Biochemist: The target is a DUF2789 domain-containing protein from Oceanospirillaceae: MLYYDTEMQQLFKQLGLNDDPDSIDDFIEQNKIYTHELHIADAPCWSKSQSDFLRESIYYDSKWSDSIDELDIILRN

The starting antibody Fv is: VH: EVQLLESGPGLVKPSQTLSLTCTVSGGSIRRRYFYWSWIRQHPGKGLEWIGYISSSGSTNYNPSLKSRVAMSVDTSKNQFSLTLSSVTAADTAVYYCARQNKEYRDFAIWGQGTLVTVSS VL: DIQMTQSPSSLSASVGDRVTIACRASQSIDDKLNWYQQKPGKAPKLLIYAADRLLSGVPSRFSGSGSGTDFTLTISSVRPEDFATYFCQQGYSTPLTFGQGTKVDIK

Co-folded model of the target and the binder:
């Protein structure tokens, strides 16, 4: 079980997902990205609104960019 | 928020090496979905892409300049740099650093530009 | 290398005119076409990416269209602040290349 900082938990809340550590662990285990070149926003686990949020946040380098980069790493191992 | 600023000498003598540094502020140079690029604009000519470097140090250079160009990145200083060796008057230009989006290869964020003059 | 050719190289317009700028690629670049505005002494400013995607904060009077080899930037009703030079740029393959520019002047 990985420790998740406040910023990661806030990202999950922003995505409309349960943000407790066990729920984050479950999400990550269930939604690993194995396609090396797949953009994180194009992963099949996202709704359209979640995907749009991720893509826009990355493109504009929002306050969420650090947390999204961390999630990207974790989802790919 | 993210801002880029070029720095370096504005005057370089022929046959010497041009050196420029771009400082990234308001954001991190360590971004998976971006490259860090140099672009120049010669007086009376259009824009010329020089090349890019990733935060991991991978480079891609314009073949027209490849033999003379080198780029580096210093993630601890949030900076990336350009050297162009053996300069001539043809290298006189305004030099821009820019953040390049990997997906569409557009340049949404540019530095203000710095004029480099190659003159005796 | 992919050559990008803009037409016209310059044009004159009155405030309120519809302005259209064409950009042609020497080979298909799918939708990897970006448009920039540049005013004297300033860096280029991105307006449109991926042929038709308007950058946040850019006025809706700007639009882009096209795919493959033929692309168009349109200003539906030109304003005084739109008098500038416009560049297209392909993002399909390296080396990344720009059109020669189109200067839009006040009539």

Every structure and binding outcome here is computed, not measured.

The first step is L:S56R, numbering each chain sequentially, with H: for heavy, L: for light and no prefix for the target. L:Ser56 packs against Tyr60 and hydrogen-bonds to it through its own backbone. Before I order this mutation, does it hurt binding?

Structural biologist: No, it's predicted to help, and it becomes the baseline. Arginine keeps those contacts and adds a salt bridge to Glu56, a plausible source of the gain.

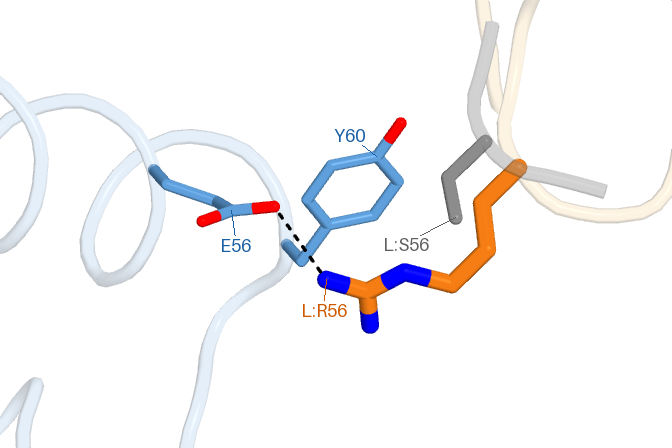
L:S56R beside Glu56 and Tyr60, with the old side chain gray, the new one orange and target residues blue. Dashes in these pictures mark polar contacts in a single prediction; a bond that most other predictions lack is treated as absent in the text.

Biochemist: H:Tyr33 rests against His39, Ile40, Ile58 and Asp72, and hydrogen-bonds to Asp72, Arg76 and the Ile40 backbone. True or false: H:Y33M would cost some binding.

Structural biologist: True, predicted binding drops. Methionine keeps only the packing against Ile58 and Asp72. Losing the ring and its hydrogen-bonding hydroxyl probably explains the decline.

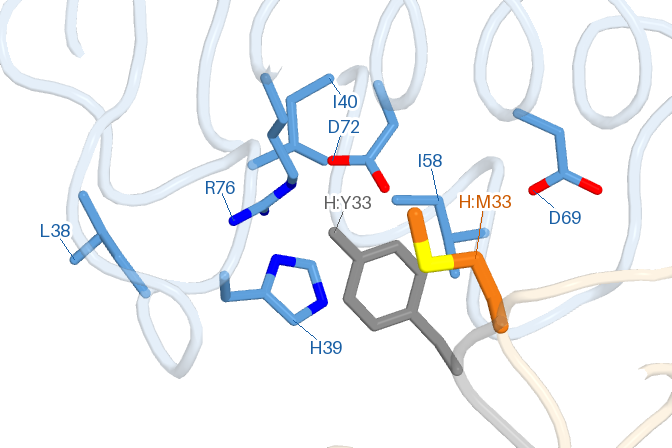
H:Y33M with His39, Ile40, Ile58, Asp72 and Arg76.

Biochemist: H:Arg32 forms a salt bridge with Asp72 and a hydrogen bond to the His36 backbone, but lies against the similarly charged Arg76. Would H:R32Q hurt how the binder sticks?

Structural biologist: No, likely no real effect, so arginine stays. Glutamine touches and hydrogen-bonds to Asp72. Relief from charge repulsion may offset the lost salt bridge.

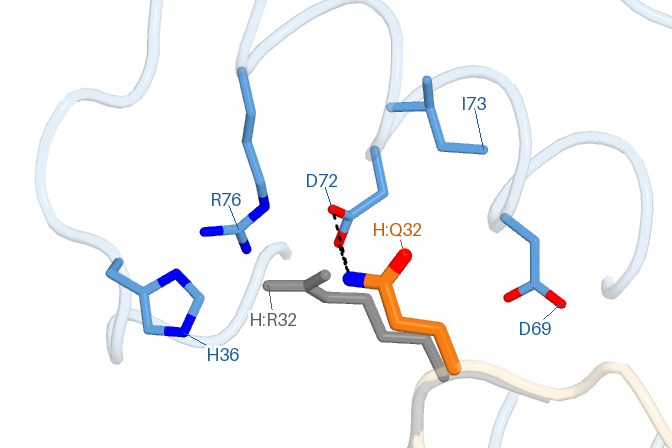
H:R32Q with His36, Asp72 and Arg76.

Biochemist: H:Asp106 both packs against Tyr59 and hydrogen-bonds to it. Does H:D106S weaken the interaction?

Structural biologist: Yes, the modelled interaction weakens. Serine retains the hydrogen bond but loses the packing, suggesting that it's too short to fill this spot.

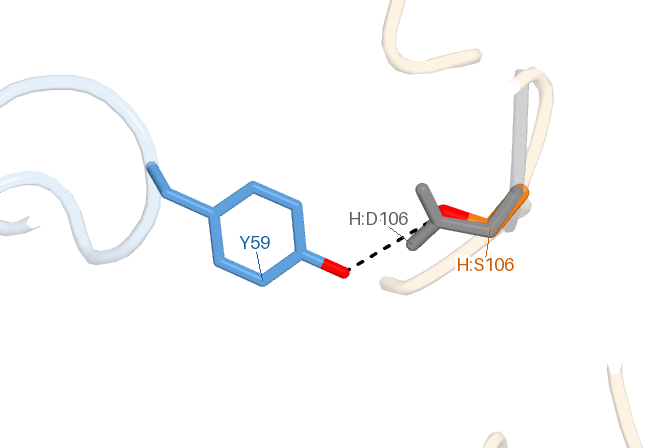
H:D106S beside Tyr59.

Biochemist: H:Asn101 also sits against Tyr59. How would binding shift with H:N101S?

Structural biologist: It's expected to strengthen, so serine is carried forward. It still touches Tyr59, while H:Arg31 loses its salt bridge to Asp61. Those contacts don't explain the gain.

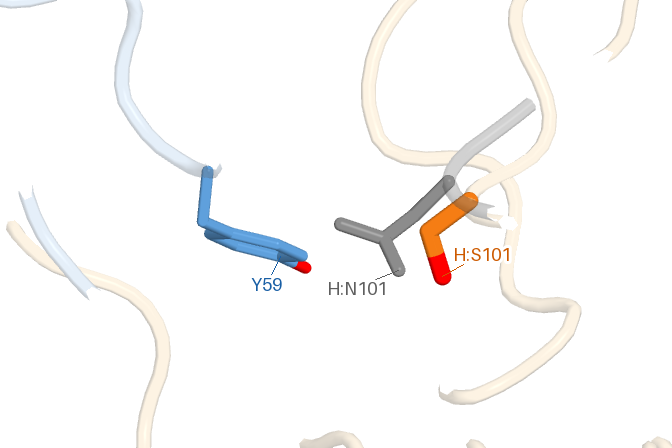
H:N101S beside Tyr59.

Biochemist: Back to H:Tyr33, with its packing and its hydrogen bonds to Ile40, Asp72 and Arg76. Does H:Y33L tend to improve or spoil binding?

Structural biologist: It's predicted to spoil it badly. Leucine touches only His39 and Ile58, and both H:Phe34 and H:Tyr104 lose contact with Tyr59. As with methionine, hydrophobic bulk apparently can't replace tyrosine's reach and polar tip.

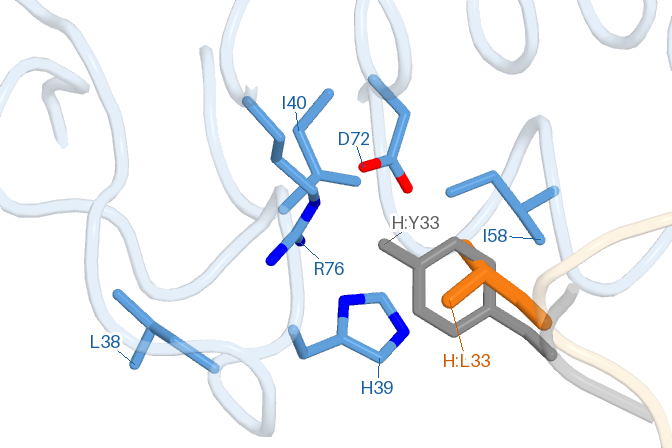
H:Y33L with His39, Ile40, Ile58, Asp72 and Arg76.

Biochemist: In the current baseline, L:Arg56 shows only its packing and backbone hydrogen bond with Tyr60. Before I order the reversion L:R56S, does it hurt binding?

Structural biologist: Yes, computed binding suffers, so arginine stays. Serine makes the same contacts, which leaves the loss unexplained, though longer-range attraction to this acidic target could favor arginine.

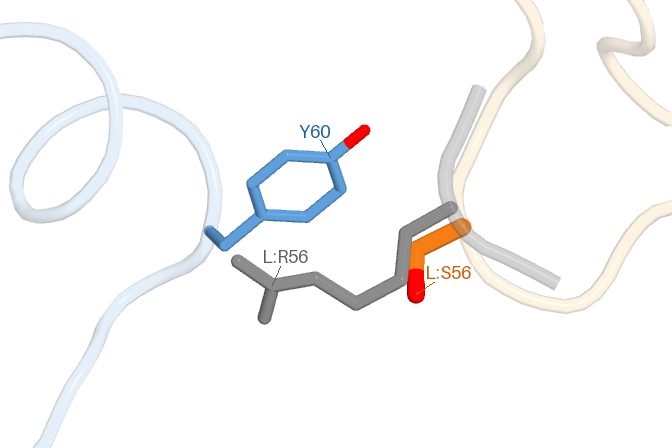
L:R56S beside Tyr60.

Biochemist: H:Arg31 forms salt bridges with Asp66 and Asp69. True or false: H:R31T would cost some binding.

Structural biologist: True, the prediction is weaker binding. Threonine makes no lasting contact with the target, presumably lacking both the length and the charge to engage those aspartates.

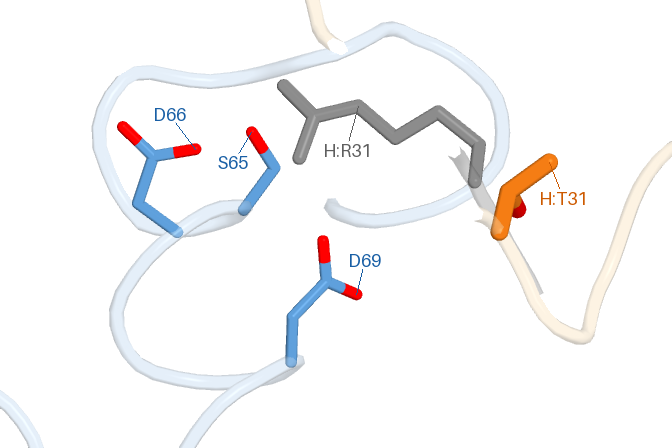
H:R31T with Ser65, Asp66 and Asp69.

Biochemist: H:Phe34 leans on Ile58 and Tyr59. Would H:F34I hurt the binder's hold?

Structural biologist: No, little change is predicted, and phenylalanine stays. Isoleucine has no persistent contact, but H:Arg31 takes over the Asp61 salt bridge from H:Arg99, which now hydrogen-bonds to the Ile58 backbone. That rearrangement may compensate.

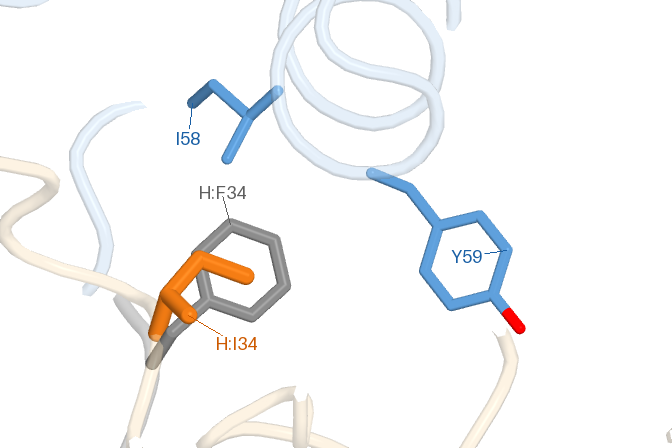
H:F34I with Ile58 and Tyr59.

Biochemist: This step combines H:Y33Q, H:Y104L and L:L55D. H:Tyr33 has its network around Ile40 and Asp72, H:Tyr104 touches Tyr59, and L:Leu55 touches Tyr59 and Tyr60. Do these mutations weaken the interaction?

Structural biologist: Yes, severely in the prediction. No reliable binding arrangement emerges, so I can't describe new contacts. Removing two aromatic rings and putting a charge beside the target's tyrosines could all contribute, but no single mutation can be blamed.

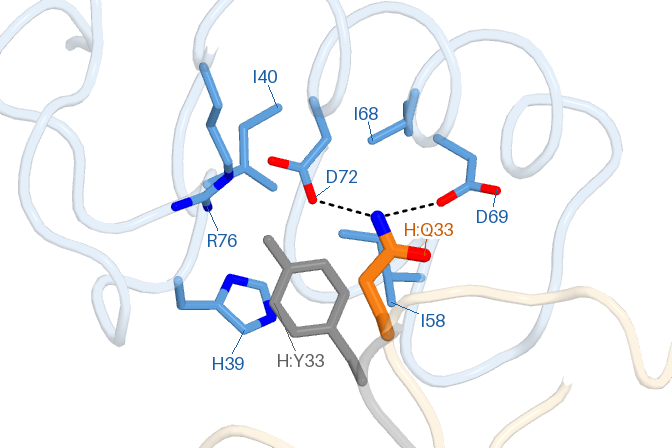
H:Y33Q with His39, Ile40, Ile58, Asp72 and Arg76.

Biochemist: H:Arg32 still bonds to His36 and Asp72 while lying against Arg76. How would binding shift with H:R32L?

Structural biologist: It's predicted to strengthen, and leucine joins the baseline. It nestles against Asp69, Asp72 and Ile73, while H:Glu103 gains a hydrogen bond to His39. Glutamine also removes the charge near Arg76 without any net benefit, so leucine's nonpolar fit against this helix probably matters.

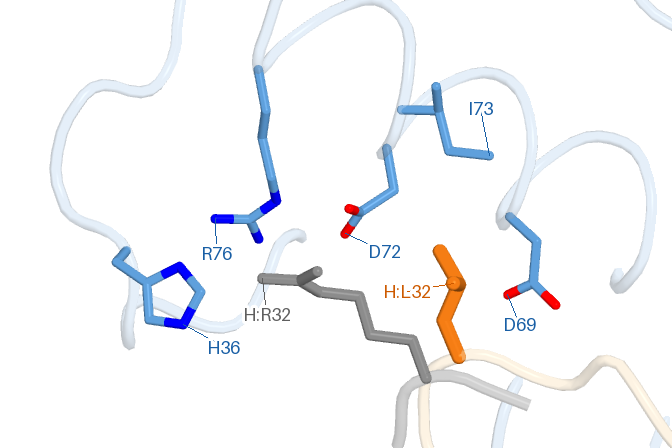
H:R32L with His36, Asp69, Asp72, Ile73 and Arg76.

Biochemist: Now take H:Y35D, H:I109H and L:G91A together. H:Tyr35 and L:Gly91 have no consistent target contact, and H:Ile109 only grazes Asp61. Does the combination tend to improve or spoil binding?

Structural biologist: It improves computed binding, and all three are carried forward. H:His109 also just brushes Asp61, and the other two still have no regular contact. The contacts don't account for the gain, and the credit can't be divided.

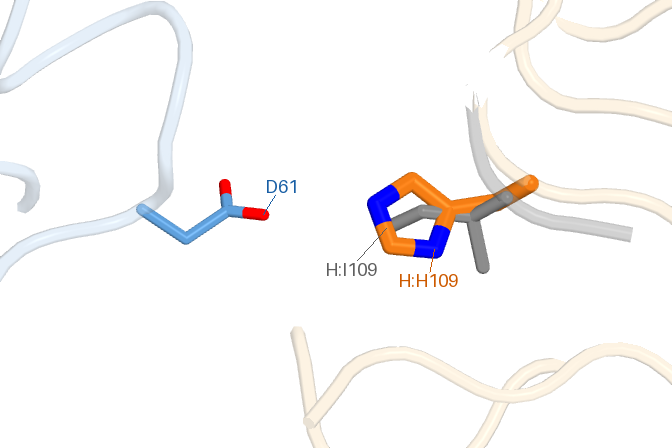
H:I109H beside Asp61.

Biochemist: H:Ala108 hardly reaches Tyr59. Before H:A108L goes on the order sheet, does it hurt binding?

Structural biologist: No, it's modelled as essentially neutral, so alanine stays. Leucine reaches Tyr60, and H:Arg31 and H:Arg99 pick up contacts, yet these additions bring no clear benefit.

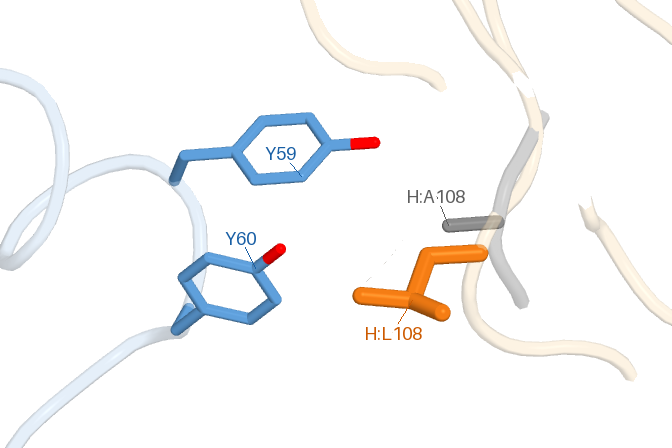
H:A108L with Tyr59 and Tyr60.

Biochemist: H:Phe34 now packs against Tyr59 alone. True or false: H:F34I would cost this baseline some binding.

Structural biologist: True, this time predicted binding falls. Isoleucine again fails to engage the target, and despite some new contacts elsewhere, H:Leu32 loses Ile73. The mutation's cost may therefore depend on its neighbors in the loop.

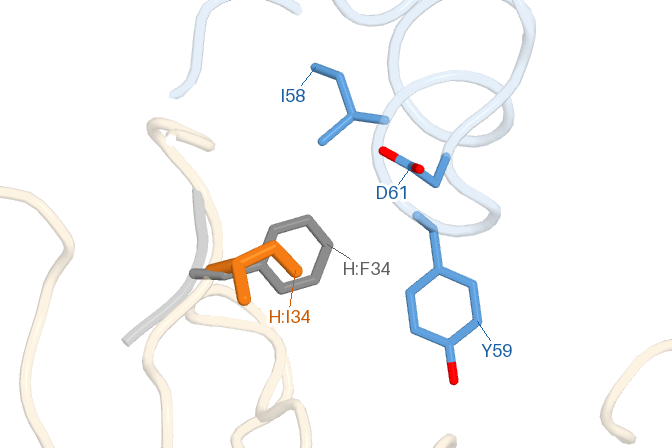
H:F34I with Ile58, Tyr59 and Asp61.

Biochemist: Would H:F34L, replacing that same ring against Tyr59, hurt how the binder sticks?

Structural biologist: No real effect is expected, and the baseline stands. Leucine loses Tyr59 and only skims Asp61, but H:Leu32 keeps Ile73. Perhaps this loop accommodates leucine more easily than the beta-branched isoleucine.

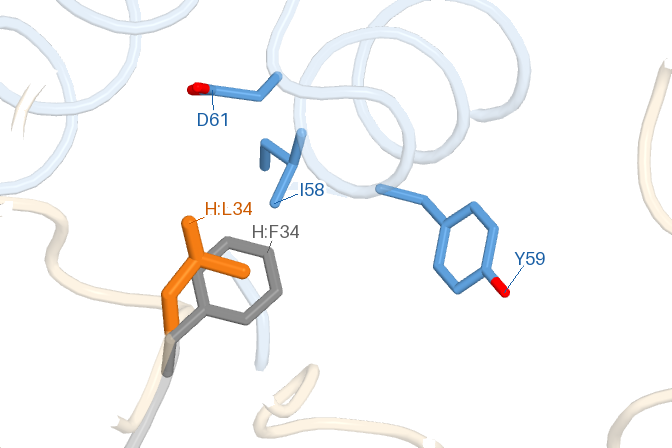
H:F34L with Ile58, Tyr59 and Asp61.

Biochemist: H:Leu32 lies against Asp69, Asp72 and Ile73, and its backbone hydrogen-bonds to Asp69. Does the reversion H:L32R weaken the interaction?

Structural biologist: Yes, the computed interaction weakens, so leucine stays. Arginine regains its bonds to His36 and Asp72, but gives up Asp69 and Ile73 and returns beside Arg76. Packing seems worth more here than a salt bridge next to a like charge.

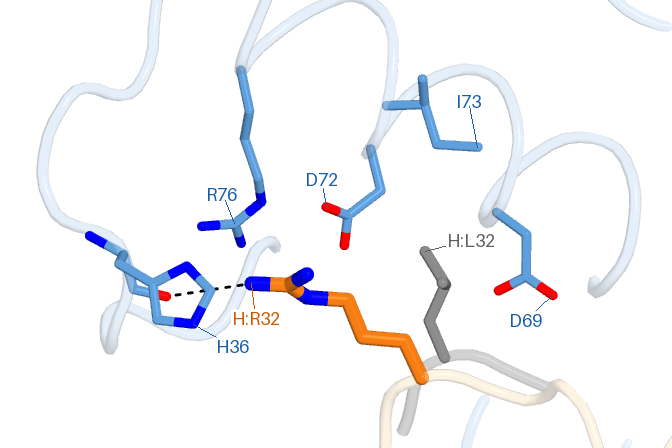
H:L32R with His36, Asp69, Asp72, Ile73 and Arg76.

Biochemist: H:Tyr104 rests on Tyr59. How would binding shift with H:Y104H?

Structural biologist: It's predicted to stay about the same, so tyrosine remains. Histidine also packs against Tyr59, suggesting that either ring can serve.

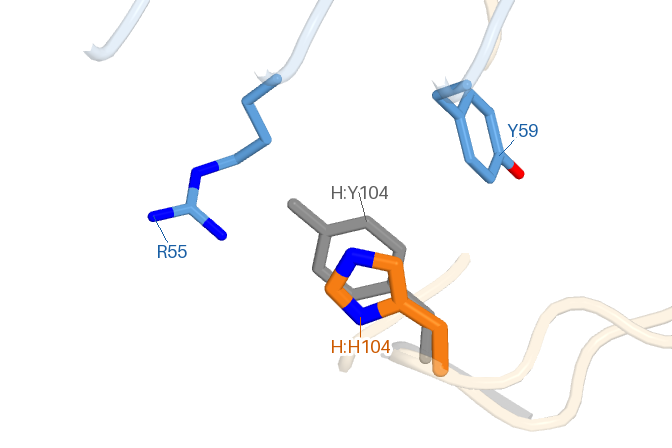
H:Y104H with Arg55 and Tyr59.

Biochemist: Which design comes out best overall?

Structural biologist: The one carrying H:R32L, H:Y35D, H:N101S, H:I109H, L:S56R and L:G91A. Its interface is confidently modelled, and its predicted binding is far better than the starting design's: VH: EVQLLESGPGLVKPSQTLSLTCTVSGGSIRRLYFDWSWIRQHPGKGLEWIGYISSSGSTNYNPSLKSRVAMSVDTSKNQFSLTLSSVTAADTAVYYCARQSKEYRDFAHWGQGTLVTVSS VL: DIQMTQSPSSLSASVGDRVTIACRASQSIDDKLNWYQQKPGKAPKLLIYAADRLLRGVPSRFSGSGSGTDFTLTISSVRPEDFATYFCQQAYSTPLTFGQGTKVDIK

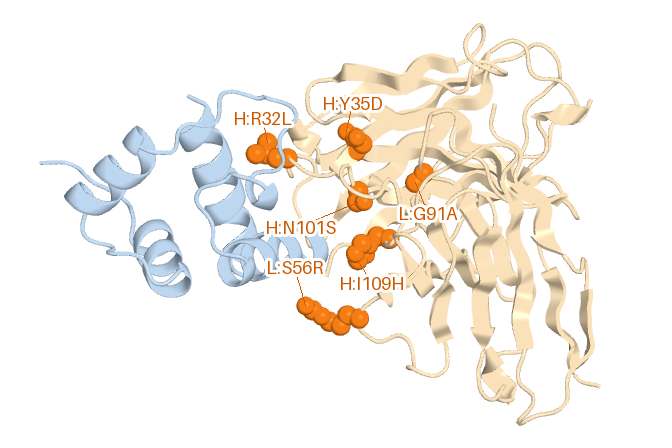
The whole final complex, with the target pale blue, the binder pale orange and side chains that differ from the start as orange spheres.

Biochemist: So what does this target want from a binder?

Structural biologist: The predictions favor a first heavy-chain loop built around H:Tyr33, whose ring packs among His39, Ile40 and Ile58 while it hydrogen-bonds to Ile40, Asp72 and Arg76. Beside it, they favor a long, positive H:Arg31 for the acidic patch around Asp69, and a nonpolar H:Leu32 against Ile73.

The other main patch is Tyr59 and Tyr60, surrounded by H:Phe34, a small H:Ser101, a ring at H:104, H:Asp106, L:Tyr49 and L:Leu55. Opposite charges pair around it: L:Arg56 with Glu56, H:Arg99 with Asp61, and H:Glu103 with Arg55. Of those three binder positions, only L:56 is tested by mutation.

The predictions argue against replacing H:Tyr33, shortening H:Arg31, H:Asp106 or L:Arg56, returning arginine to H:32 beside Arg76, or putting isoleucine at H:34 in the final loop.